# Binding a response regulator from Rhodospirillales

The target was a response regulator from Rhodospirillales, possibly a single domain of the protein.

Target sequence: MSRELRRILYVDDEVMLQKVGRIALEKFGGFEVHVAGSGEEALTLAPECAPDLILLDVMMPGLDGPETFARLRALPATRETPVVFITAKAQPEEVARFKALGALGVMTKPYEPRELGNHLRALWSEESP

Starting minibinder: SNEEKEDEIEAQLLLSIYYQKQGEDGKSYLFTKKEKKILEKALKEIAKEIKNGNFPEEKIVEKDGVKFRIKISLEEDGYYRAEVEKLEQ

In silico complex, binder last:
């Protein structure tokens, strides 16, 4: 991966986690952060902001994470955009399923606010262009 | 900067109450949207107090018929922790 990870779209329907995620990624991680409060909003914002990576919550009301992921892959503007799922339930079978769907990786909640950006950069650097 | 320190403290407080130990209080994740907003505002003000050198070990927050006790601690690693208890009238 030769380009720097700069812009992240964080998708989570929990307002408190939206705020924490912005702080963790923006203030501690040094990223430009955009937040979507639903899968539907993510589908609108992602083409507009052109994120380098989408951090996507799995369990959301309405359009959930896997459904949102599938629709992001159907959009030309976001078809190639790396997606990392974030979930409270990270059983090995579920992680393998998300990776088989084409996700860059899977992260668990809770996370350390200071370390979230470092973990994303690690996943980013493990992938070859 | 002082704003970065306030934001750091706020994030630590928000995460600590959102992910309170599941085995001890399975209901901590069941706050209503209204209650979550009340707590969010209270924790932001607590973070501001801590940044300004005032360490409020306990805060009682009462609004709209709901009353919370918020206990604040500083862990050995420098992590600020909040624990929230919903109080009966």
């Amino acid at each position: 991966m030769s380009r720097e990870l700069r812009r992240i779209l964080y998708v989570d329907d929990e307002v408190m986690l939206q705020k924490v995620g912005r702080i963790a990624l923006e203030k501690f991680g040094g990223f430009e952060v955009h937040v979507a409060g639903s899968g539907e909003e993510a589908l609108t914002l992602a083409p507009e902001c052109a994120p380098d990576l989408i951090l996507l919550d799995v369990m959301m009301p309405g359009l959930d994470g896997p459904e949102t992921f599938a629709r992001l892959r159907a959009l030309p503007a976001t078809r190639e955009t790396p997606v990392v799922f974030i979930t409270a339930k990270a059983q090995p079978e579920e992680v393998a399923r998300f990776k088989a769907l084409g996700a860059l990786g899977v992260m668990t909640k809770p996370y350390e606010p200071r370390e979230l950006g470092n973990h994303l950069r690690a996943l980013w650097s493990e992938e070859s262009p | 900067s002082n704003e970065e320190k306030e934001d750091e403290i706020e994030a630590q407080l928000l995460l600590s109450i959102y992910y309170q130990k599941q085995g001890e209080d399975g209901k901590s994740y069941l706050f209503t949207k209204k209650e979550k907003k009340i707590l969010e505002k209270a924790l932001k003000e607590i973070a501001k107090e801590i940044k300004n050198g005032n360490f409020p070990e306990e805060k009682i927050v009462e609004k709209d018929g709901v009353k919370f006790r918020i206990k604040i601690s500083l862990e050995e690693d420098g992590y600020y922790r909040a624990e929230v208890e919903k109080l009966e009238q």

Nothing here was measured experimentally: all structures and effects on binding are computational predictions.

## The binder's helices and third strand

In the first trial, predicted affinity was compromised by K36L, E40K and Y79F. In the reference (the best design so far, initially the starting one), K36 and E40 of the second helix formed salt bridges with target E14 and K19, while Y79, on the third strand, only grazed target E112 and P113. The variant could not be placed reliably on the target. Removing one charge and reversing another plausibly contributed, but the substitutions were not separated.

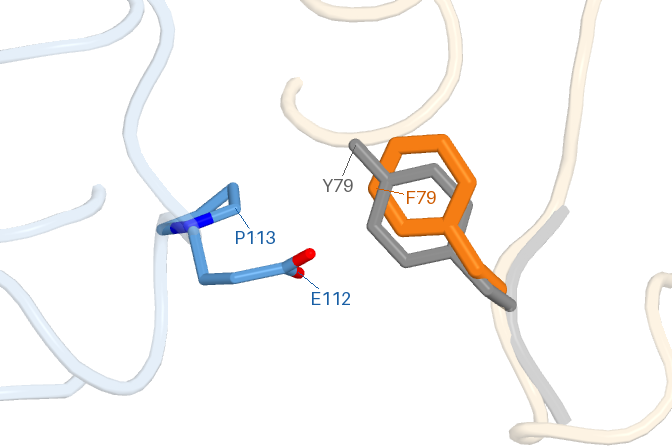
Y79F near target E112 and P113, with the variant laid onto the earlier pose, the old side chain gray, the new one orange and target residues blue. Dashes in these pictures mark polar contacts in a single prediction; the discussion ignores those that don't recur across predictions.

For the E8D, L14F and L15R variant, the interface was predicted to bind far worse. All three positions lay on the first helix. E8 had paired with target R114 and touched target F28, L14 had rested on target M16 and V20, and L15 on target V20, Y111 and P113. No dependable binding arrangement emerged. A shorter acid, a bulkier ring and a charge amid nonpolar neighbors were all possible causes.

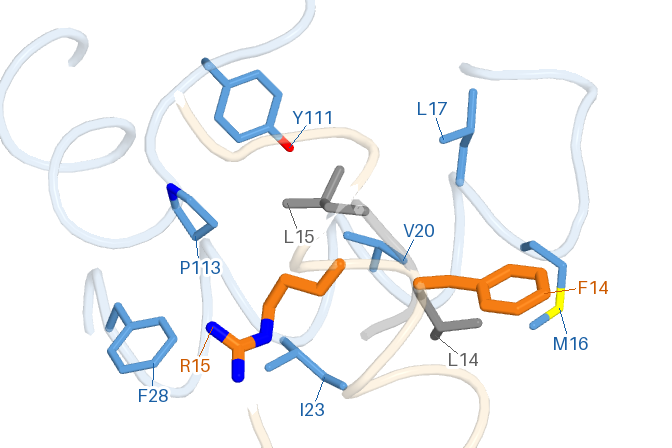
L15R and L14F with target M16, V20, Y111 and P113.

As far as predicted binding went, A11P with L15F was highly detrimental, and the complex became uncertain. Binder A11 had sat against target I23 and P113. Proline lacks the amide hydrogen that a helix needs, so it may have distorted the first helix, although crowding by phenylalanine was also possible.

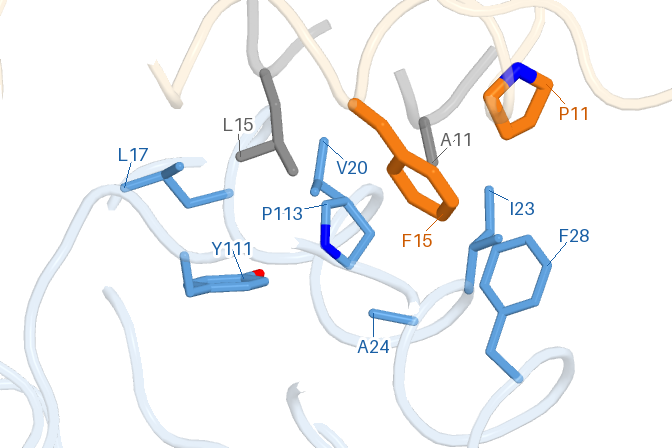
L15F and A11P with target V20, I23, Y111 and P113.

Against the target, E8V, E10A and L15K made for a far worse predicted binder, with no trustworthy placement. Binder E10 had only brushed target I23. Valine could not reproduce the salt bridge to target R114, and lysine put a charge where leucine had met a largely nonpolar surface; either might have mattered.

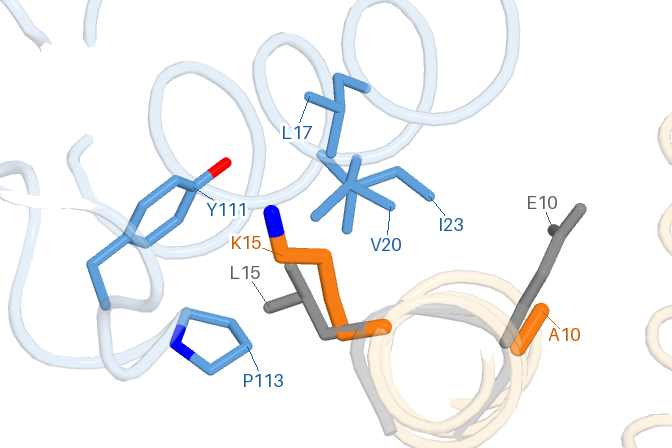
L15K and E10A, laid onto the earlier pose, near target V20, I23, Y111 and P113.

Predicted affinity for E8K, L15S and I17E was severely compromised, again without a credible complex. Lysine could have repelled target R114, serine offered little packing surface, and glutamate replaced an isoleucine that had lain against target M16. Their individual effects remained unknown.

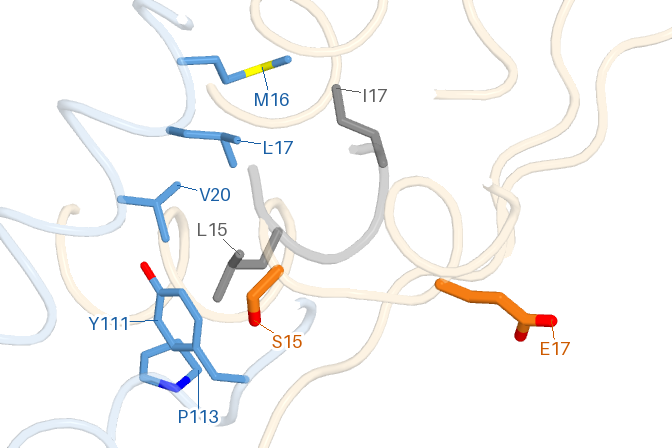
L15S and I17E with target M16, V20, Y111 and P113.

The G78D variant was predicted to bind worse, and its position on the target was unresolved. Binder G78, on the third strand, had made no persistent contact, so the interface offered no explanation. The fold may have needed glycine's small size or backbone freedom there.

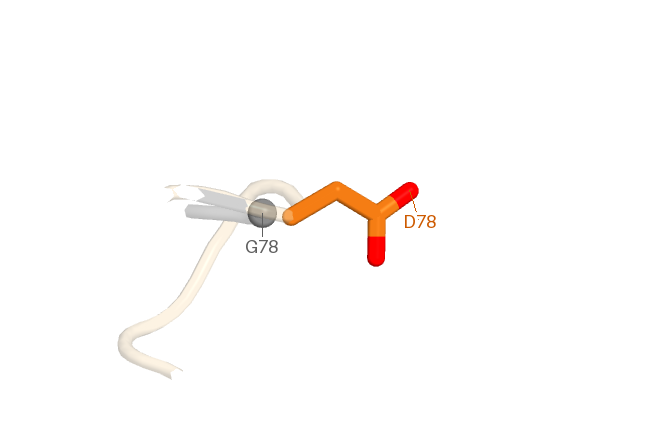
G78D, with no target residue close enough to be drawn.

For predicted binding, L15Q was highly beneficial, and it became the reference. Glutamine kept leucine's contact with target V20, exchanged packing on target Y111 and P113 for packing on P110, and formed a hydrogen bond to the backbone of target Y111. Binder E10 also settled against target I23, and binder Y18 and E40 against target M16. The site apparently suited an uncharged side chain long enough to pack and able to satisfy a backbone polar group, which leucine cannot do.

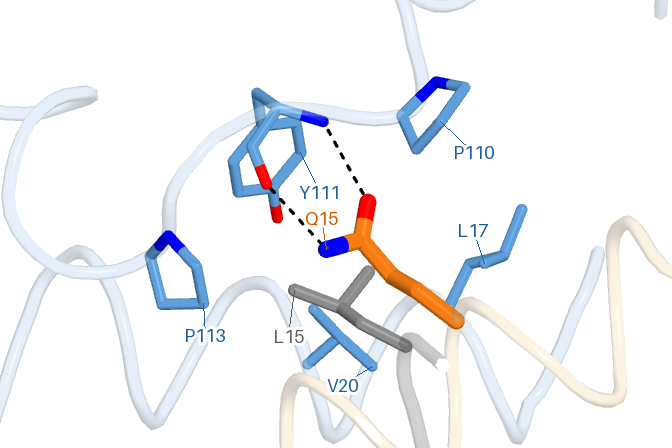
L15Q with target V20, P110, Y111 and P113.

## The loop after the first helix

E24G made for a worse predicted binder. The loop glutamate had made only glancing contact with target K89, and glycine made none that lasted. Nearby, binder K27 lost its packing on target M59, suggesting that a more flexible loop held this lysine less well.

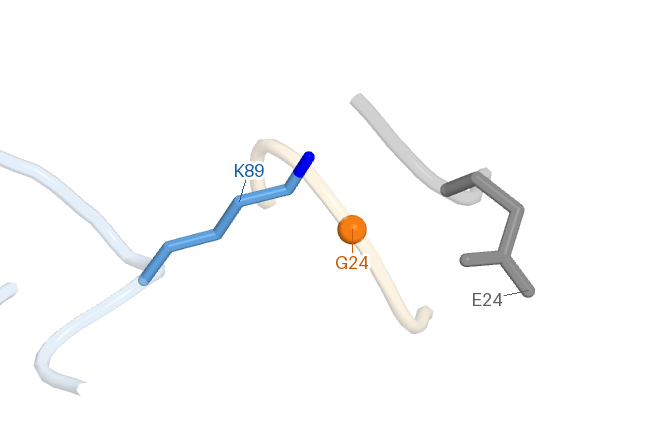
E24G with target K89.

Predicted affinity was also compromised by K27N. The binder's lysine had formed salt bridges with target D13 and D57, packed on target M59 and hydrogen-bonded to that residue's backbone. Asparagine retained none of this, presumably lacking both the reach and the positive charge for this acidic site.

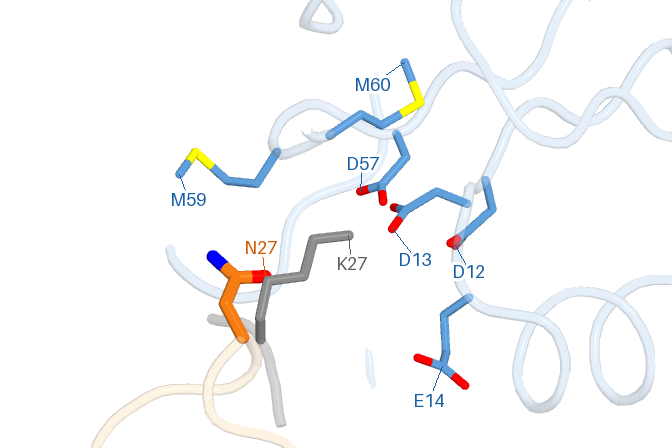
K27N with target D12, D13, D57 and M59.

With E24Y, the interface was expected to bind worse. Tyrosine found no steady partner in place of the faint contact with target K89. Elsewhere, binder L39 gained contact with target M16 while binder Y18 lost it. These shifts did not clearly explain the decline.

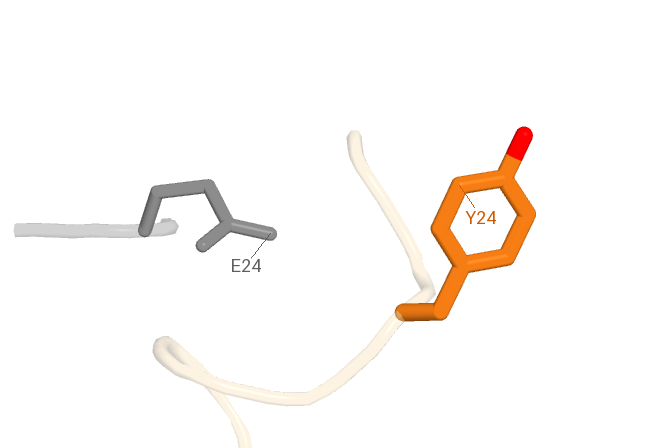
E24Y, with the old binder laid onto the new pose and no target residue close enough to be drawn.

As far as modelled binding went, E4I, E24R and K27Q were highly detrimental. None of the new side chains engaged the target consistently, so binder position 4 lost its packing on target F28 and position 27 its salt bridges. Binder K44 also came close to the like-charged target K19. Losing the loop lysine probably contributed, given K27N, but its share was not isolated.

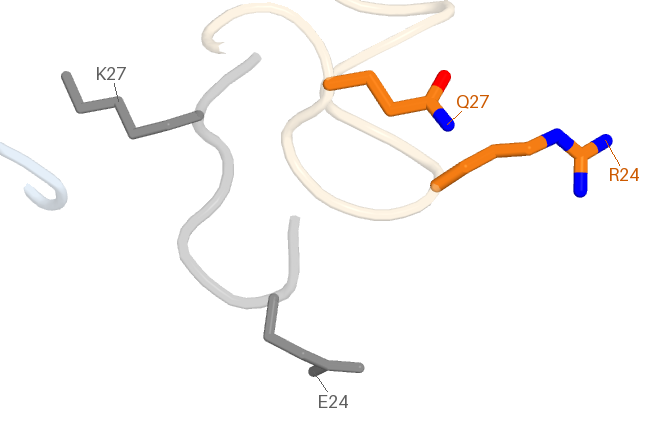
K27Q and E24R, with the old binder laid onto the new pose and no target residue near enough to show.

## The contact face of the first helix

D7S, E10D and E24I made for a worse predicted binder. Serine still touched target K27 but lost the salt bridge to it and the contact with target F28. Aspartate preserved the salt bridge from binder position 10 to target K19 but no longer reached target I23. Isoleucine packed on target K89, and binder E3 paired with target K27, yet these gains apparently did not compensate.

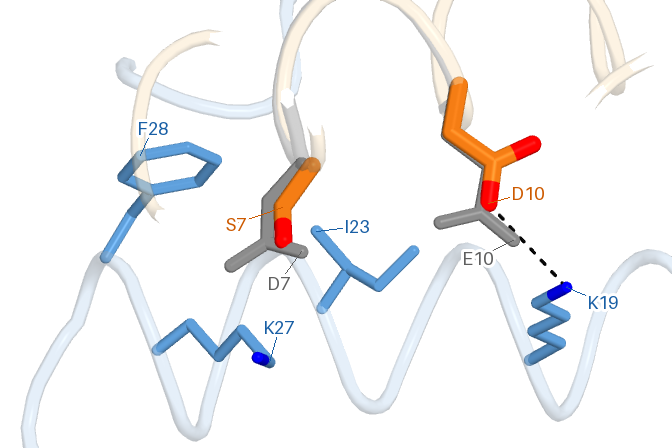
D7S and E10D with target K19, I23, K27 and F28.

Predicted affinity for L14W was severely compromised. Tryptophan stayed on target M16 and V20 but lost leucine's contact with target K19, and binder A11 parted from target I23. The large ring probably kept the helix from seating closely.

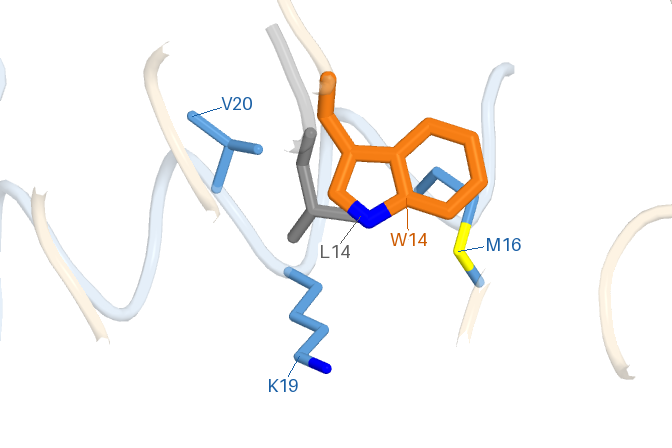
L14W with target M16, K19 and V20.

The E8L, L14I and Y19F variant was predicted to bind better and became the reference. L8 gave up the salt bridge to target R114 but packed on target F28, P113 and R114. I14 held target M16 and V20 without touching K19, so losing that contact was unlikely to explain the tryptophan result by itself. F19 kept tyrosine's contacts with target L17, K109 and P110 and added A88. Binder A11 also reached target V20, and binder Y18 hydrogen-bonded to target E14. Better nonpolar packing was a plausible explanation, though no single substitution could be credited.

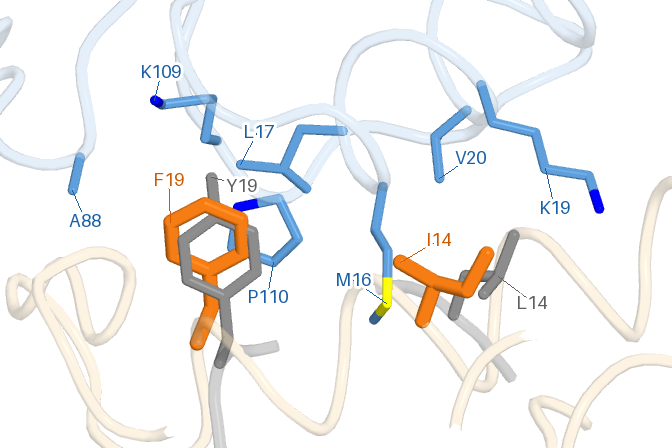
Y19F and L14I with target M16, L17, V20, A88, K109 and P110.

For predicted binding, I17F with Y18L was beneficial, and both joined the reference. Binder I17 had by then no stable contact, whereas phenylalanine reached target M16. L18 kept tyrosine's packing on target E14, M16 and L17 but gave up the hydrogen bond to E14. Binder D25 lost a salt bridge with target K109, along with an unfavorable approach to target D57. The pair may have gained by covering the target's methionine more fully.

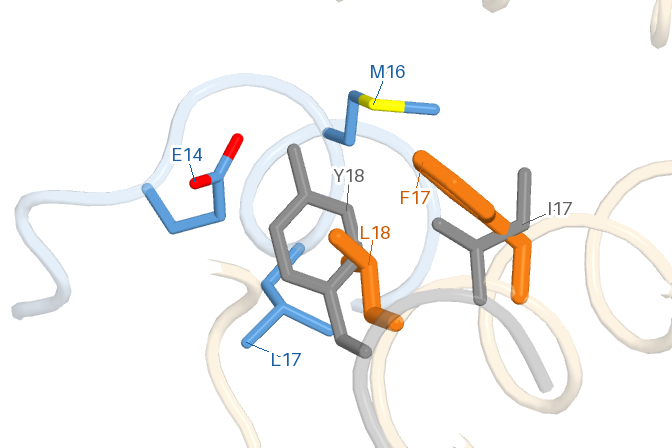
Y18L and I17F with target E14, M16 and L17.

A11Y made for a far worse predicted binder. Tyrosine kept alanine's contacts with target V20, I23 and P113 and even added a hydrogen bond to the backbone of target Y111, while binder E3 and D7 lost their salt bridges to target K27. The likeliest inference was that the ring strained a space suited to a methyl group.

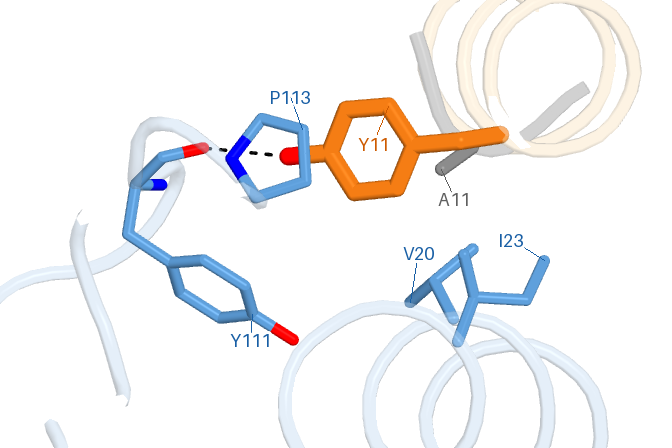
A11Y with target V20, I23, Y111 and P113.

## The rim of the interface

Predicted affinity was essentially unaltered by E40L, which was not retained. Leucine kept the packing on target M16 and K19 without the salt bridge to K19, suggesting that this ion pair added little. The bridges from binder E3 and D7 to target K27 disappeared here too, making their loss an unlikely explanation for the A11Y result.

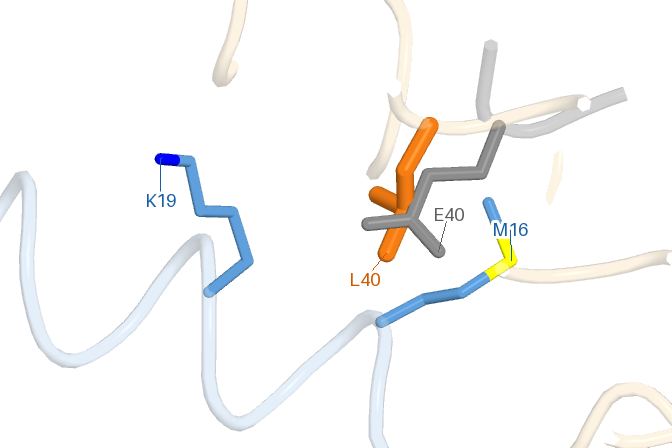
E40L with target M16 and K19.

The D7L and K51R variant was predicted to bind about as well as the reference, which stayed in place. L7 preserved contact with target I23 and K27 without aspartate's salt bridge, so packing may have sufficed there. Binder position 51, on the second helix, made no regular contact as either lysine or arginine.

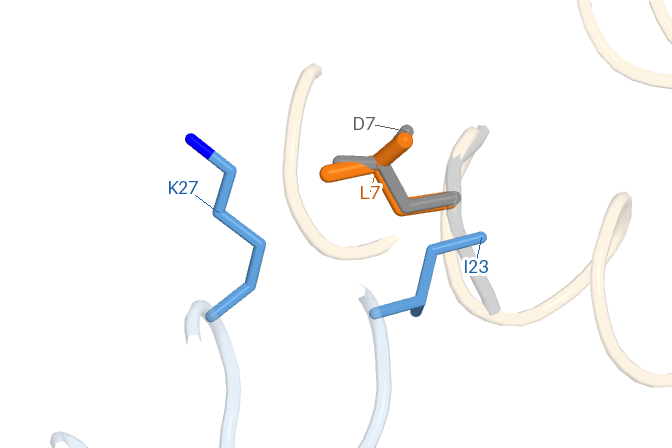
D7L with target I23 and K27.

As far as predicted binding went, Y79K was roughly neutral and was not kept. Lysine formed a salt bridge with target E112 where tyrosine had lacked a steady contact, while binder E3 lost its bridge to target K27. The changes may have cancelled, or both pairs may have been weak, as exposed charges competing with water often are.

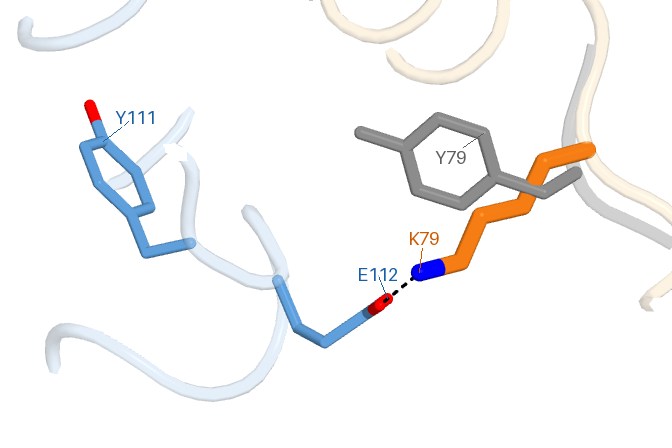
Y79K with target Y111 and E112.

## What this target wants from a binder

The best design overall carried E8L, L14I, L15Q, I17F, Y18L and Y19F, all on the first helix. It was predicted to bind far better than the start, with a confidently modelled interface.

Final sequence: SNEEKEDLIEAQLIQSFLFQKQGEDGKSYLFTKKEKKILEKALKEIAKEIKNGNFPEEKIVEKDGVKFRIKISLEEDGYYRAEVEKLEQ

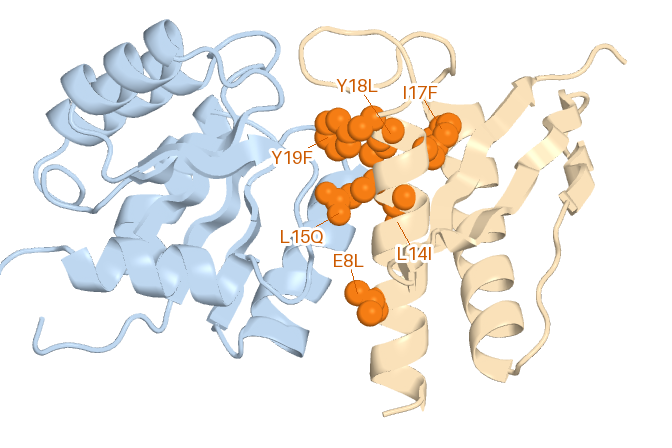
The whole final complex, with the target pale blue, the binder pale orange and the side chains that differ from the start as orange spheres.

The predictions favored a closely seated, largely nonpolar helical face. Binder L8 covered target F28 and P113, a small A11 fitted against target V20, I23 and P113, and a medium-sized aliphatic residue at position 14 met target M16 and V20. Binder F17, L18 and F19 extended this surface over target M16, L17 and P110. Apart from alanine, these residues were adopted in groups, so their separate contributions remained uncertain.

Two polar features had the support of single substitutions: glutamine at binder position 15, hydrogen-bonded to the backbone of target Y111, and lysine at binder position 27, which in the final model reached target D12, D13 and D57. The predictions also favored keeping binder E24 and G78, for less evident reasons. Salt bridges from binder positions 7, 40 and 79 appeared optional.

The predictions argued against large aromatic rings at binder positions 11 and 14 and against replacing the loop lysine with a neutral amide. Proline within the first helix and a positive charge at position 15 also looked risky, although both were tried only alongside other substitutions.